# Reshaping an antibody against ribosomal protein uS10

The target was small ribosomal subunit protein uS10 from a candidate-phyla bacterium: MTSKKLDYKIKLKSYDHALLDQASKEIVKVAKKSGANVSGPVPLPTRKTIYTVNRASNVDKKSREQFEIRIHKRMILVSKSTQQTMEALTRLDIAAGVEIEIKTYDN

The starting antibody Fv was: VH: EVKLQQSGAELARPGTSVKLSCKASGYAFTDYWIQWIKQRPGQGLEWIGAVLPLFELTRFSQKFKGKATLTADKSSSTAYMQLSSLSSEDSAVYFCARSLGPVFAPRSQANGYWGQGTSVTVSA VL: DIVMTQSQKFMSTSIGDRVSITCKASQNVKNGVAWYQQKPGQSPKLLIYSASTRQTGVPDRFIGSESGTDFTLTISNMQSEDLADYFCQQGNSKTGAFGAGTKLELK

Predicted complex (target, then binder):
């Protein structure tokens, strides 16, 4: 039986930076414990969206409020991972507010 | 477009085995779980197990350990389920389904895309 | 082993009614619950994931909610095309157990 080693990039996105950072820490911790090499988490450019709304009780036509939504992103590179690494990662309980993309590479 | 194309209907005798296939297209086959679900006529859905093709990681319900074997062929993007020691209780429609999100993403807990089902009939 | 219990096997309803289908988990599964609709001769269709998030293309009248280990799928303003079987599933942790299902029937 041949043990394969894989490299993969894990990209995480969330509107909630605390959830994002928590998930990133858990991924790094588990990957390192399994013996894989880990680079990151590295912040990626944040996407920002601004919304303008008027308040329901507003009687002054010039009054308004602005809200912004930010999509925070992190990248983690995992190298020299094994089947045990992926098995451990699949048992993580990641918060639903965190989106994850994975791209794997065969060595 | 994500598609799961399942193999055709099977007619089998008790005590034999059958191997069902689920050919995937339109996505990165290795990165998503394929789950297998049983449905007897007029009955509910039973979860059999799942395979992650990347390392052929498998999970099974206790009821189906020893009954079902799950494999995946990366080169053909096809998942397989073999059912052994067939009995009349194995007569059912079997679905494959792909998880909504990859690997350990939170959405991996739900089945977003379903095959059309394969009917297995076990008769004496 | 996690058991998902749908206590009502059948529910009679009328077009325009508000219908609630319940599902109880045998232990804490956080929000790792999905709801599926299945019509005769068809494959199941994902309606709700993460307990309350609608899948793309699912009408707003389908509402998922949770309270502890109790999960509810509510259909506001029942339509004729909503007559189907409904299943809950937990996908959290190690297995993907389904509830036994609830069939909606027209009075």
């Amino acid at each position: 039986m041949t043990s394969k080693k894989l490299d993969y990039k894990i990209k995480l996105k969330s509107y909630d930076h605390a959830l994002l950072d928590q998930a990133s820490k858990e991924i790094v911790k588990v990957a390192k414990k399994s013996g894989a090499n880990v680079s990151g988490p590295v912040p990626l450019p944040t996407r920002k969206t601004i919304y303008t709304v008027n308040r329901a009780s507003n009687v002054d036509k010039k009054s308004r409020e602005q809200f912004e939504i930010r999509i925070h992103k992190r990248m983690i590179l995992v190298s020299k991972s094994t089947q045990q690494t992926m098995e451990a990662l699949t048992r993580l309980d990641i918060a639903a507010g965190v989106e994850i993309e994975i791209k794997t590479y065969d060595n | 477009e994500v598609k799961l194309q399942q193999s055709g209907a099977e007619l089998a005798r008790p005590g034999t085995s059958v191997k069902l296939s689920c050919k995937a297209s339109g996505y990165a086959f290795t990165d998503y779980w394929i789950q297998w679900i049983k449905q007897r006529p007029g009955q509910g859905l039973e979860w059999i197990g799942a395979v992650l093709p990347l390392f052929e990681l498998t999970r099974f319900s206790q009821k189906f350990k020893g009954k079902a074997t799950l494999t995946a062929d990366k080169s053909s993007s096809t998942a397989y389920m073999q059912l052994s020691s067939l009995s009349s209780e194995d007569s059912a429609v079997y679905f494959c389904a792909r998880s909504l999100g990859p690997v350990f993403a939170p959405r991996s807990q739900a089945n977003g895309y379903w095959g059309q089902g394969t009917s297995v009939t076990v008769s004496a | 082993d996690i058991v998902m219990t749908q206590s009502q096997k059948f529910m009679s309803t009328s077009i325009g009614d508000r219908v609630s289908i319940t599902c109880k988990a045998s232990q804490n599964v956080k929000n790792g619950v999905a709801w599926y609709q299945q019509k005769p001769g068809q494959s199941p269709k994902l309606l709700i994931y993460s307990a309350s998030t609608r899948q793309t293309g699912v009408p707003d009248r389908f509402i998922g909610s949770e309270s502890g280990t109790d999960f509810t799928l509510t259909i506001s303003n029942m339509q004729s095309e909503d007559l189907a079987d409904y299943f809950c599933q937990q996908g959290n942790s190690k297995t993907g157990a389904f509830g036994a299902g609830t069939k909606l029937e027209l009075k």

The site spanned a helical stretch of the target (Q83 to R91), the following loop (L92 to A96) and a neighboring strand (I100 to T104). The antibody met it mainly through heavy-chain loops CDR-H2 and CDR-H3. Numbering runs sequentially along each chain, rather than following an antibody scheme.

Nothing here was measured; every structure and outcome is a computed prediction. At each step, a script made swaps in the best design so far, the incumbent.

## 1. Heavy-chain L57Q and R107K, light-chain N31S

Heavy-chain L57 rested on the target helix at Q83, M86 and E87; the other two residues made no steady contact. In silico, this looked like a major downgrade. No reliable pose emerged. Putting polar glutamine against target M86 may have hurt, though the swaps were not separated.

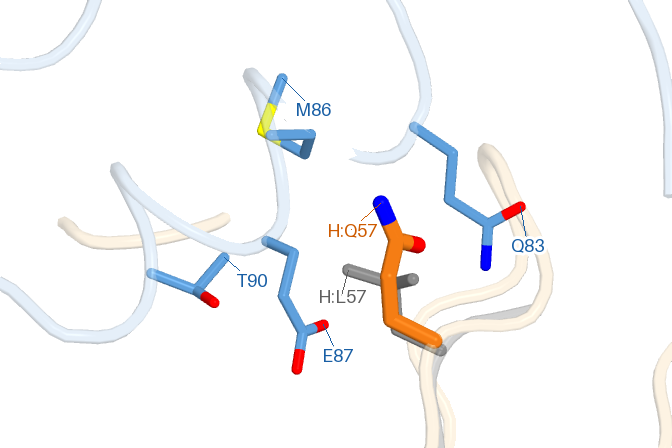
Heavy-chain L57Q beside target Q83, M86 and E87, with the old side chain gray, the new one orange and target residues blue, as in all close-ups. In every panel, a dashed line is a polar contact in that particular model; the discussion ignores those that don't recur across predictions.

## 2. Heavy-chain F104M, A105T and P106K

In CDR-H3, F104 lay against target L89, T90, I100 and I102, P106 touched target I94 and A96, and A105 had no steady partner. Predicted affinity improved, making this the incumbent.

Heavy-chain M104 gave up target T90 but reached I27 and L92, and formed a backbone hydrogen bond with I94. Heavy-chain T105 grazed the target loop, K106 hydrogen-bonded through backbone to target D93, and R59 gained a salt bridge to target E87. Flexible methionine may fit this hydrophobic pocket better than a rigid ring, but the swaps share the credit.

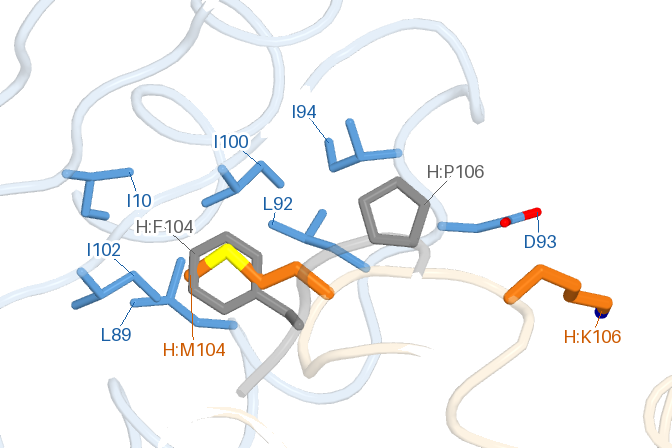
Heavy-chain F104M and P106K with target L89, L92, D93, I94 and I102.

## 3. Heavy-chain L52Q, L57V and T105S

L57 covered the target helix, while L52 brushed target T90 and T105 skimmed the target loop. The modelled complex formed far less readily, with no dependable pose. Valine may be too short to replace leucine on the helix, although the other swaps could have contributed.

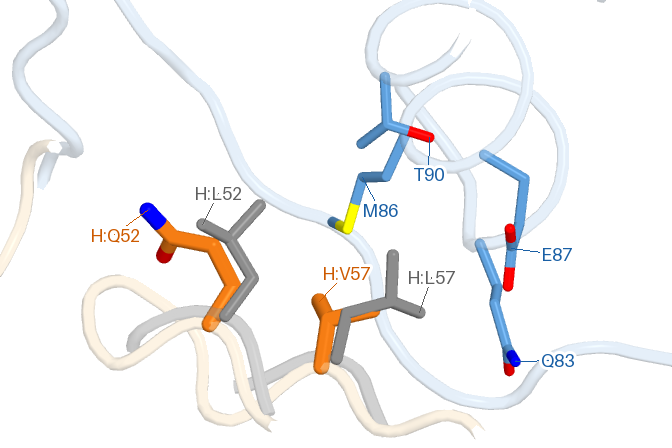
Heavy-chain L57V and L52Q, overlaid on the incumbent's pose, near target M86, E87 and T90.

## 4. Heavy-chain L54K, L57I and R59K

L54 touched target I102, L57 sat on the helix, and R59 paired with target E87 and hydrogen-bonded to T90. The predicted interaction lost much of its strength, and the pose became uncertain. Isoleucine branches differently from leucine and lysine lacks arginine's broad bonding head, so even these conservative swaps may have mattered, as may the new charge beside target I102.

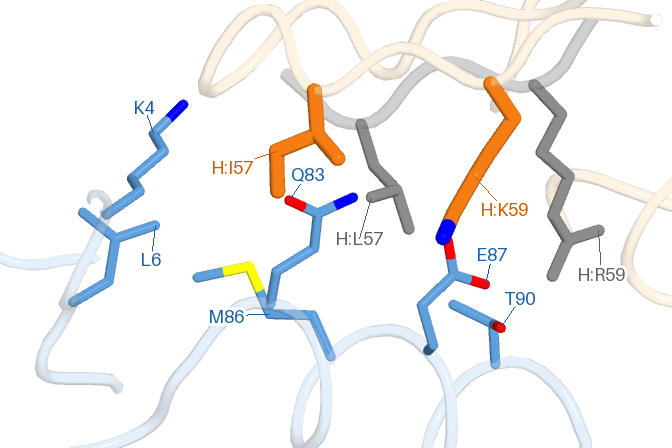
Heavy-chain L57I and R59K, overlaid on the incumbent's pose, near target M86, E87 and T90.

## 5. Heavy-chain F55K, R59G and T105E

F55 packed against target Y8, M86 and T90, R59 bridged to target E87, and T105 lightly met the loop. Computationally, this was a downgrade. Heavy-chain K55 kept only target Y8, and G59 had no steady contact. New contacts, including heavy-chain E105 on target A96, apparently could not replace the grip on the helix.

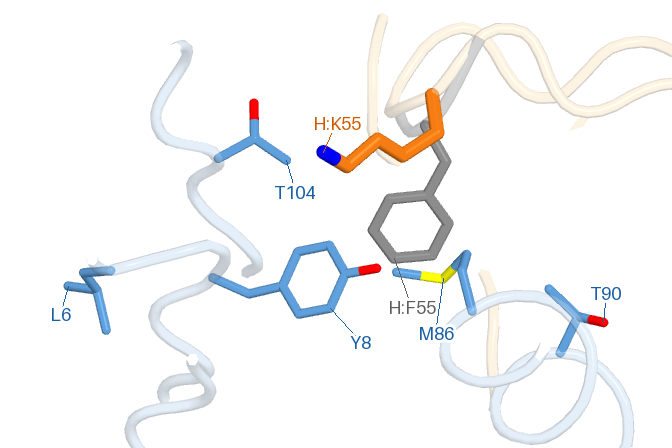
Heavy-chain F55K with target Y8, M86 and T90.

## 6. Heavy-chain L52F, L57R and R59S

All three faced the target helix: L52 near T90, L57 over M86, and R59 bonded to E87 and T90. Predicted affinity worsened sharply, leaving no trustworthy pose. Serine is too short for the old salt bridge, and a new arginine nearby apparently did not compensate.

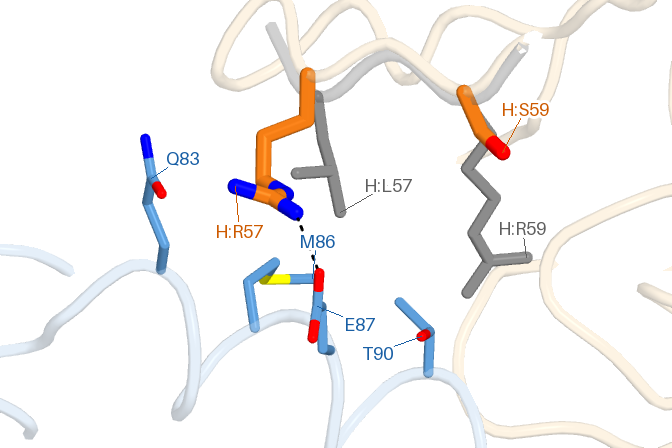
Heavy-chain L57R and R59S with target Q83, M86, E87 and T90.

## 7. Heavy-chain L57F

This swap changed only the leucine lying on target Q83, M86 and E87. The complex was predicted to form less readily. The ring retained target Q83 and E87 but lost M86, and heavy-chain R59 lost its salt bridge. Shape, as well as hydrophobicity, seemed to matter here.

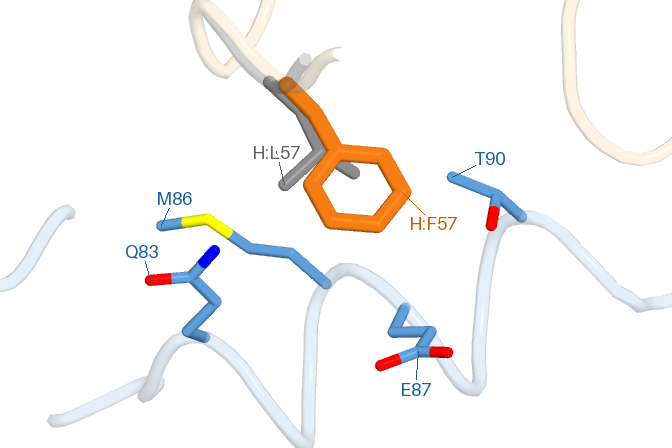
Heavy-chain L57F with target Q83, M86 and E87.

## 8. Heavy-chain F55P, L57A and T105D

F55 and L57 both covered target M86, while T105 sat at the loop's edge. The computed interaction was far weaker than the incumbent's, with no settled pose. Shrinking both CDR-H2 side chains probably stripped away hydrophobic packing, and proline may also have distorted the backbone.

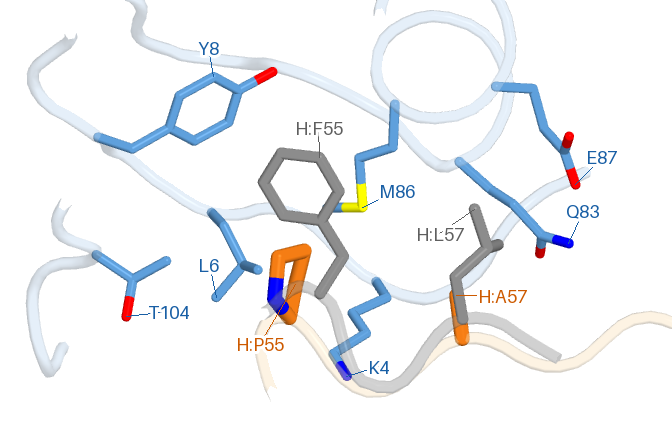
Heavy-chain F55P and L57A, overlaid on the incumbent's pose, near target Y8, Q83 and M86.

## 9. Heavy-chain F55D

F55 spanned target Y8, M86 and T90. Checked in silico, the swap looked like a severe downgrade, and no convincing pose remained. This change stood alone: a short, charged aspartate probably could neither fill the ring's space nor tolerate burial in a largely nonpolar patch.

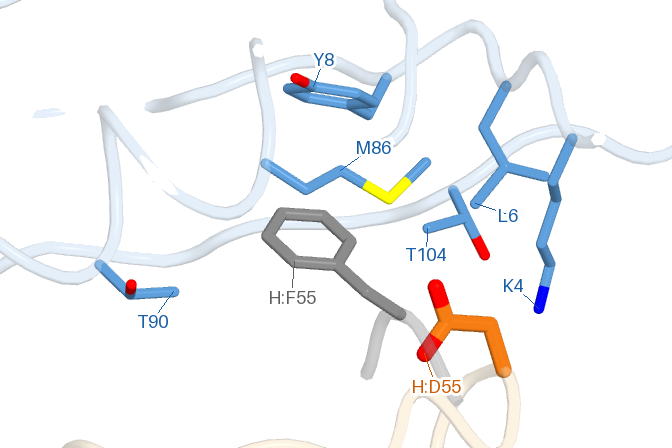
Heavy-chain F55D, overlaid on the incumbent's pose, near target Y8, M86 and T90.

## 10. Heavy-chain L54M, F55L and R59K

L54 met target I102, F55 linked target Y8 to the helix, and R59 bonded to target E87 and T90. Expected affinity worsened. Heavy-chain M54 shifted to target T104, L55 held only target M86, and K59 found no steady partner. Similar chemistry apparently did not reproduce the original reach.

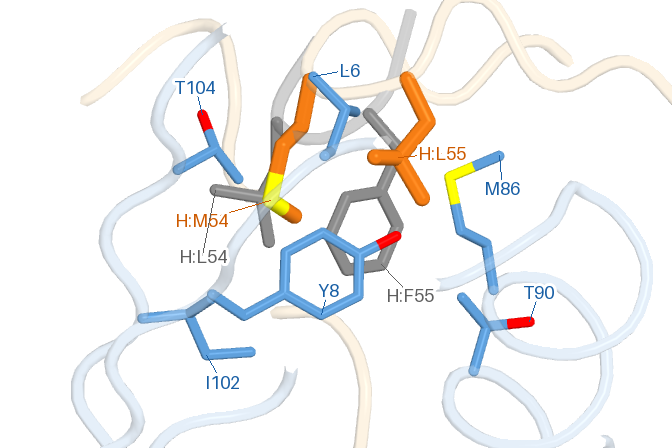
Heavy-chain F55L and L54M with target Y8, M86, I102 and T104.

## 11. Heavy-chain L52M, L54F and R59D

L52 grazed target T90, L54 lay on target I102, and R59 paired with target E87. The modelled complex formed much less readily and had no reliable pose. Aspartate may have repelled target E87, though the other swaps could also have caused crowding.

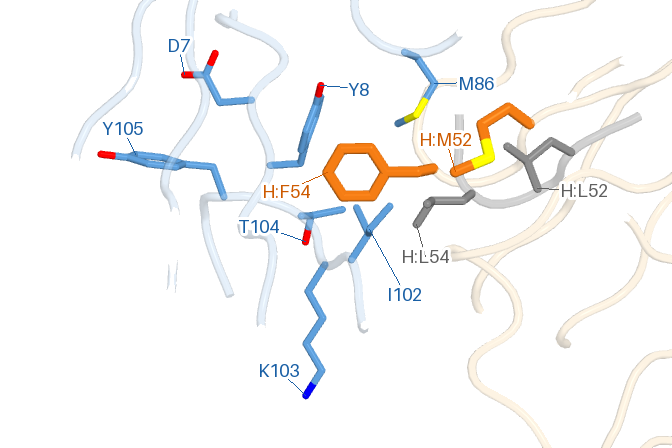
Heavy-chain L54F and L52M with target Y8, M86, I102 and T104.

## 12. Heavy-chain D31N

D31, in CDR-H1, only just reached target I102. The predicted interaction gained strength, and the variant became the incumbent.

Heavy-chain N31 packed against target I102 and hydrogen-bonded to its backbone. In CDR-H3, M104 added target I10, T105 met target I100, and K106 traded its hydrogen bond with target D93 for a backbone bond with I94. Asparagine can donate a hydrogen bond where aspartate normally cannot, which may suit this strand; it also removed a negative charge near target E101.

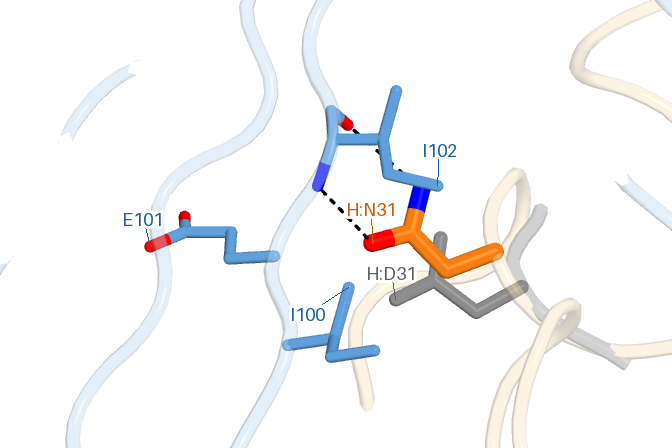
Heavy-chain D31N with target I100, E101 and I102.

## 13. Heavy-chain N31E, L57G and R59I

N31 bonded to the target strand, L57 touched target M86, and R59 bridged to target E87. In silico, this was a steep downgrade with no credible pose. The swaps removed a hydrogen-bond donor, a packing side chain and a positive charge together, so the cause remained ambiguous.

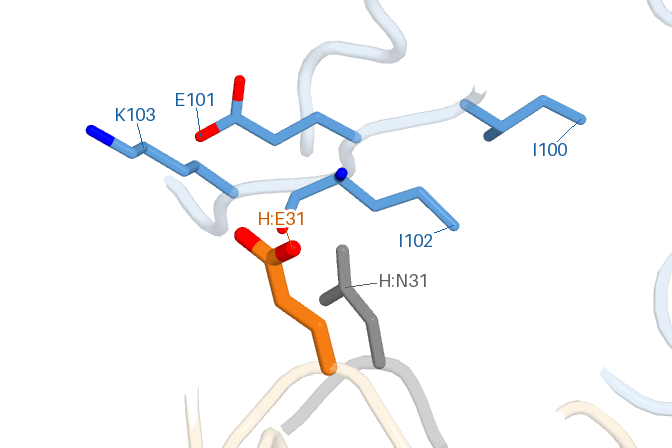
Heavy-chain N31E, overlaid on the incumbent's pose, near target E101 and I102.

## 14. Heavy-chain L52V and L54I, light-chain K94R

Heavy-chain L52 skimmed target T90 and L54 touched target I102; light-chain K94 lay against the similarly charged target R91. Predicted affinity improved, and all three swaps were carried forward.

Heavy-chain V52 made no steady contact, but I54 spread across target Y8, I102 and K103. Heavy-chain F55 added target L89 and I102, and L57 regained target E87. Light-chain R94 still faced a like charge. A snugger CDR-H2 is a plausible explanation, though no swap was isolated.

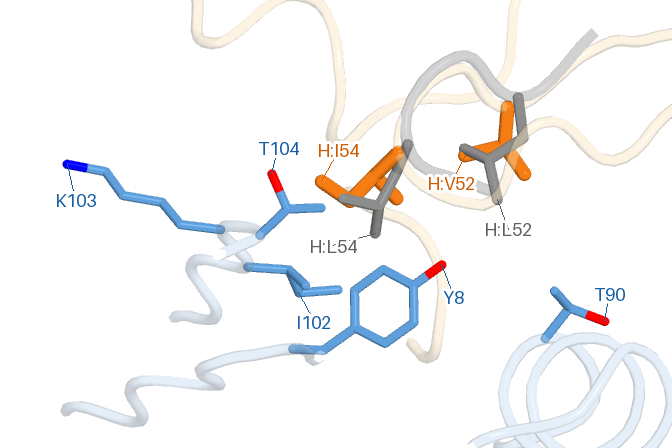
Heavy-chain L54I and L52V with target Y8, T90, I102 and K103.

## 15. Heavy-chain F55R, V103A and K106S

F55 now nestled among target Y8, M86, L89, T90 and I102. V103 touched target T90, and K106 met target D93 and I94. The complex was predicted to form far less readily, without a dependable pose. Another charge in place of the ring was a likely contributor, alongside two shortened side chains.

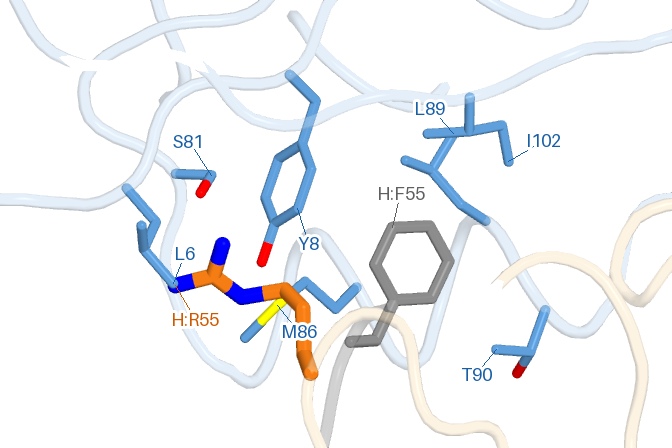
Heavy-chain F55R, overlaid on the incumbent's pose, near target Y8, M86, L89 and I102.

## 16. Heavy-chain Q109N

Q109 hydrogen-bonded to target D93. The computed interaction kept about the same strength, and the incumbent stayed. Asparagine made that bond too, suggesting that either amide could reach.

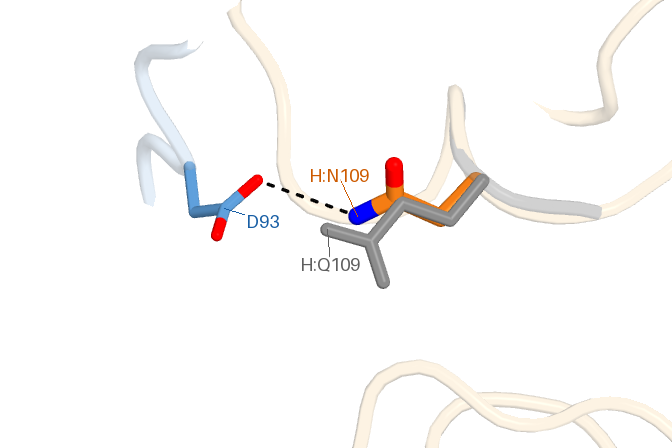
Heavy-chain Q109N with target D93.

## 17. Heavy-chain N31K and V52I, light-chain R94N

Heavy-chain N31 bonded to target I102, V52 had no steady partner, and light-chain R94 sat near target R91. The prediction showed a downgrade.

Heavy-chain K31 bonded to the backbone of target I100 instead, and I52 remained without a partner. Heavy-chain I54, K106 and R107 lost contacts with target Y8, I94 and A96, respectively. Light-chain N94 removed the like-charge pairing, but any benefit was apparently outweighed.

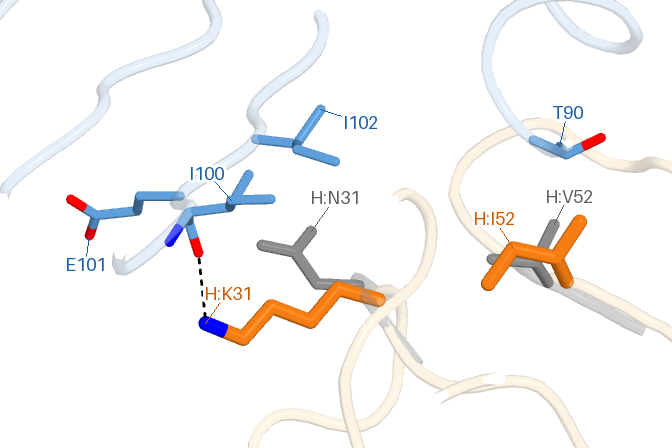
Heavy-chain N31K and V52I with target T90, I100 and I102.

## 18. Heavy-chain I54Q, K106M and R107K

I54 packed on target Y8, I102 and K103, K106 held target D93 and I94, and R107 touched target A96. Predicted affinity fell steeply.

Both CDR-H3 replacements kept their contacts, but heavy-chain Q54 merely grazed the strands. Heavy-chain F55, L57 and V103 lost target L89, M86 and T90, respectively. That pattern pointed toward the polar glutamine, without isolating it.

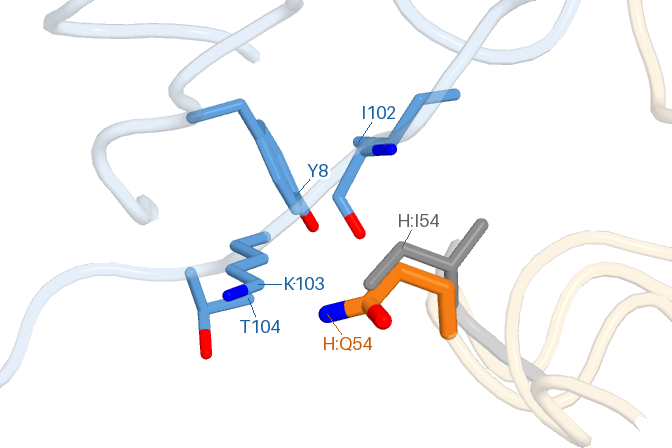
Heavy-chain I54Q with target Y8, I102, K103 and T104.

## What this target wants

The best design came from step 14 and was predicted to bind far better than the start, with a confidently modelled interface: VH: EVKLQQSGAELARPGTSVKLSCKASGYAFTNYWIQWIKQRPGQGLEWIGAVVPIFELTRFSQKFKGKATLTADKSSSTAYMQLSSLSSEDSAVYFCARSLGPVMTKRSQANGYWGQGTSVTVSA VL: DIVMTQSQKFMSTSIGDRVSITCKASQNVKNGVAWYQQKPGQSPKLLIYSASTRQTGVPDRFIGSESGTDFTLTISNMQSEDLADYFCQQGNSRTGAFGAGTKLELK

It carried heavy-chain D31N, L52V, L54I, F104M, A105T and P106K, plus light-chain K94R.

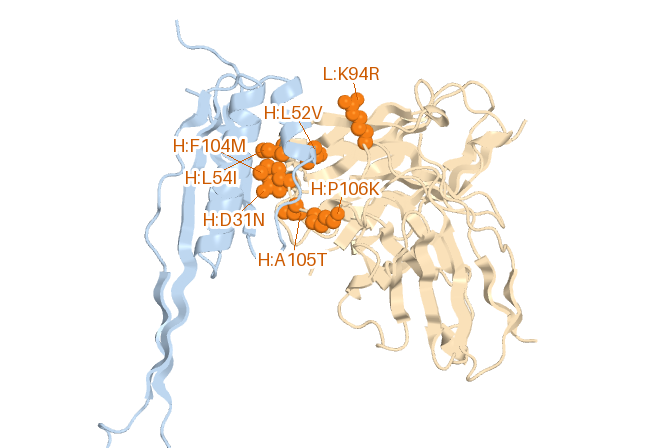
The whole final complex, with the target pale blue, the antibody pale orange and changed side chains as orange spheres.

The predictions favored hydrophobic side chains of the right shape in heavy-chain CDR-H2: isoleucine at 54 on the target's strands, phenylalanine at 55 between strands and helix, and leucine at 57 over target M86. Every variant that replaced heavy-chain R59 also fared worse, although always with other swaps; in the final design, it hydrogen-bonded to target T90.

Elsewhere on the heavy chain, they favored asparagine at 31 for the backbone of target I102, and a CDR-H3 with methionine at 104 in the hydrophobic pocket and backbone bonds to target I94. Either amide served at 109 beside target D93.

The predictions argued against charge at heavy-chain 55, a bulky ring at 57 and, less directly, polar side chains at 54 or small ones along the target helix.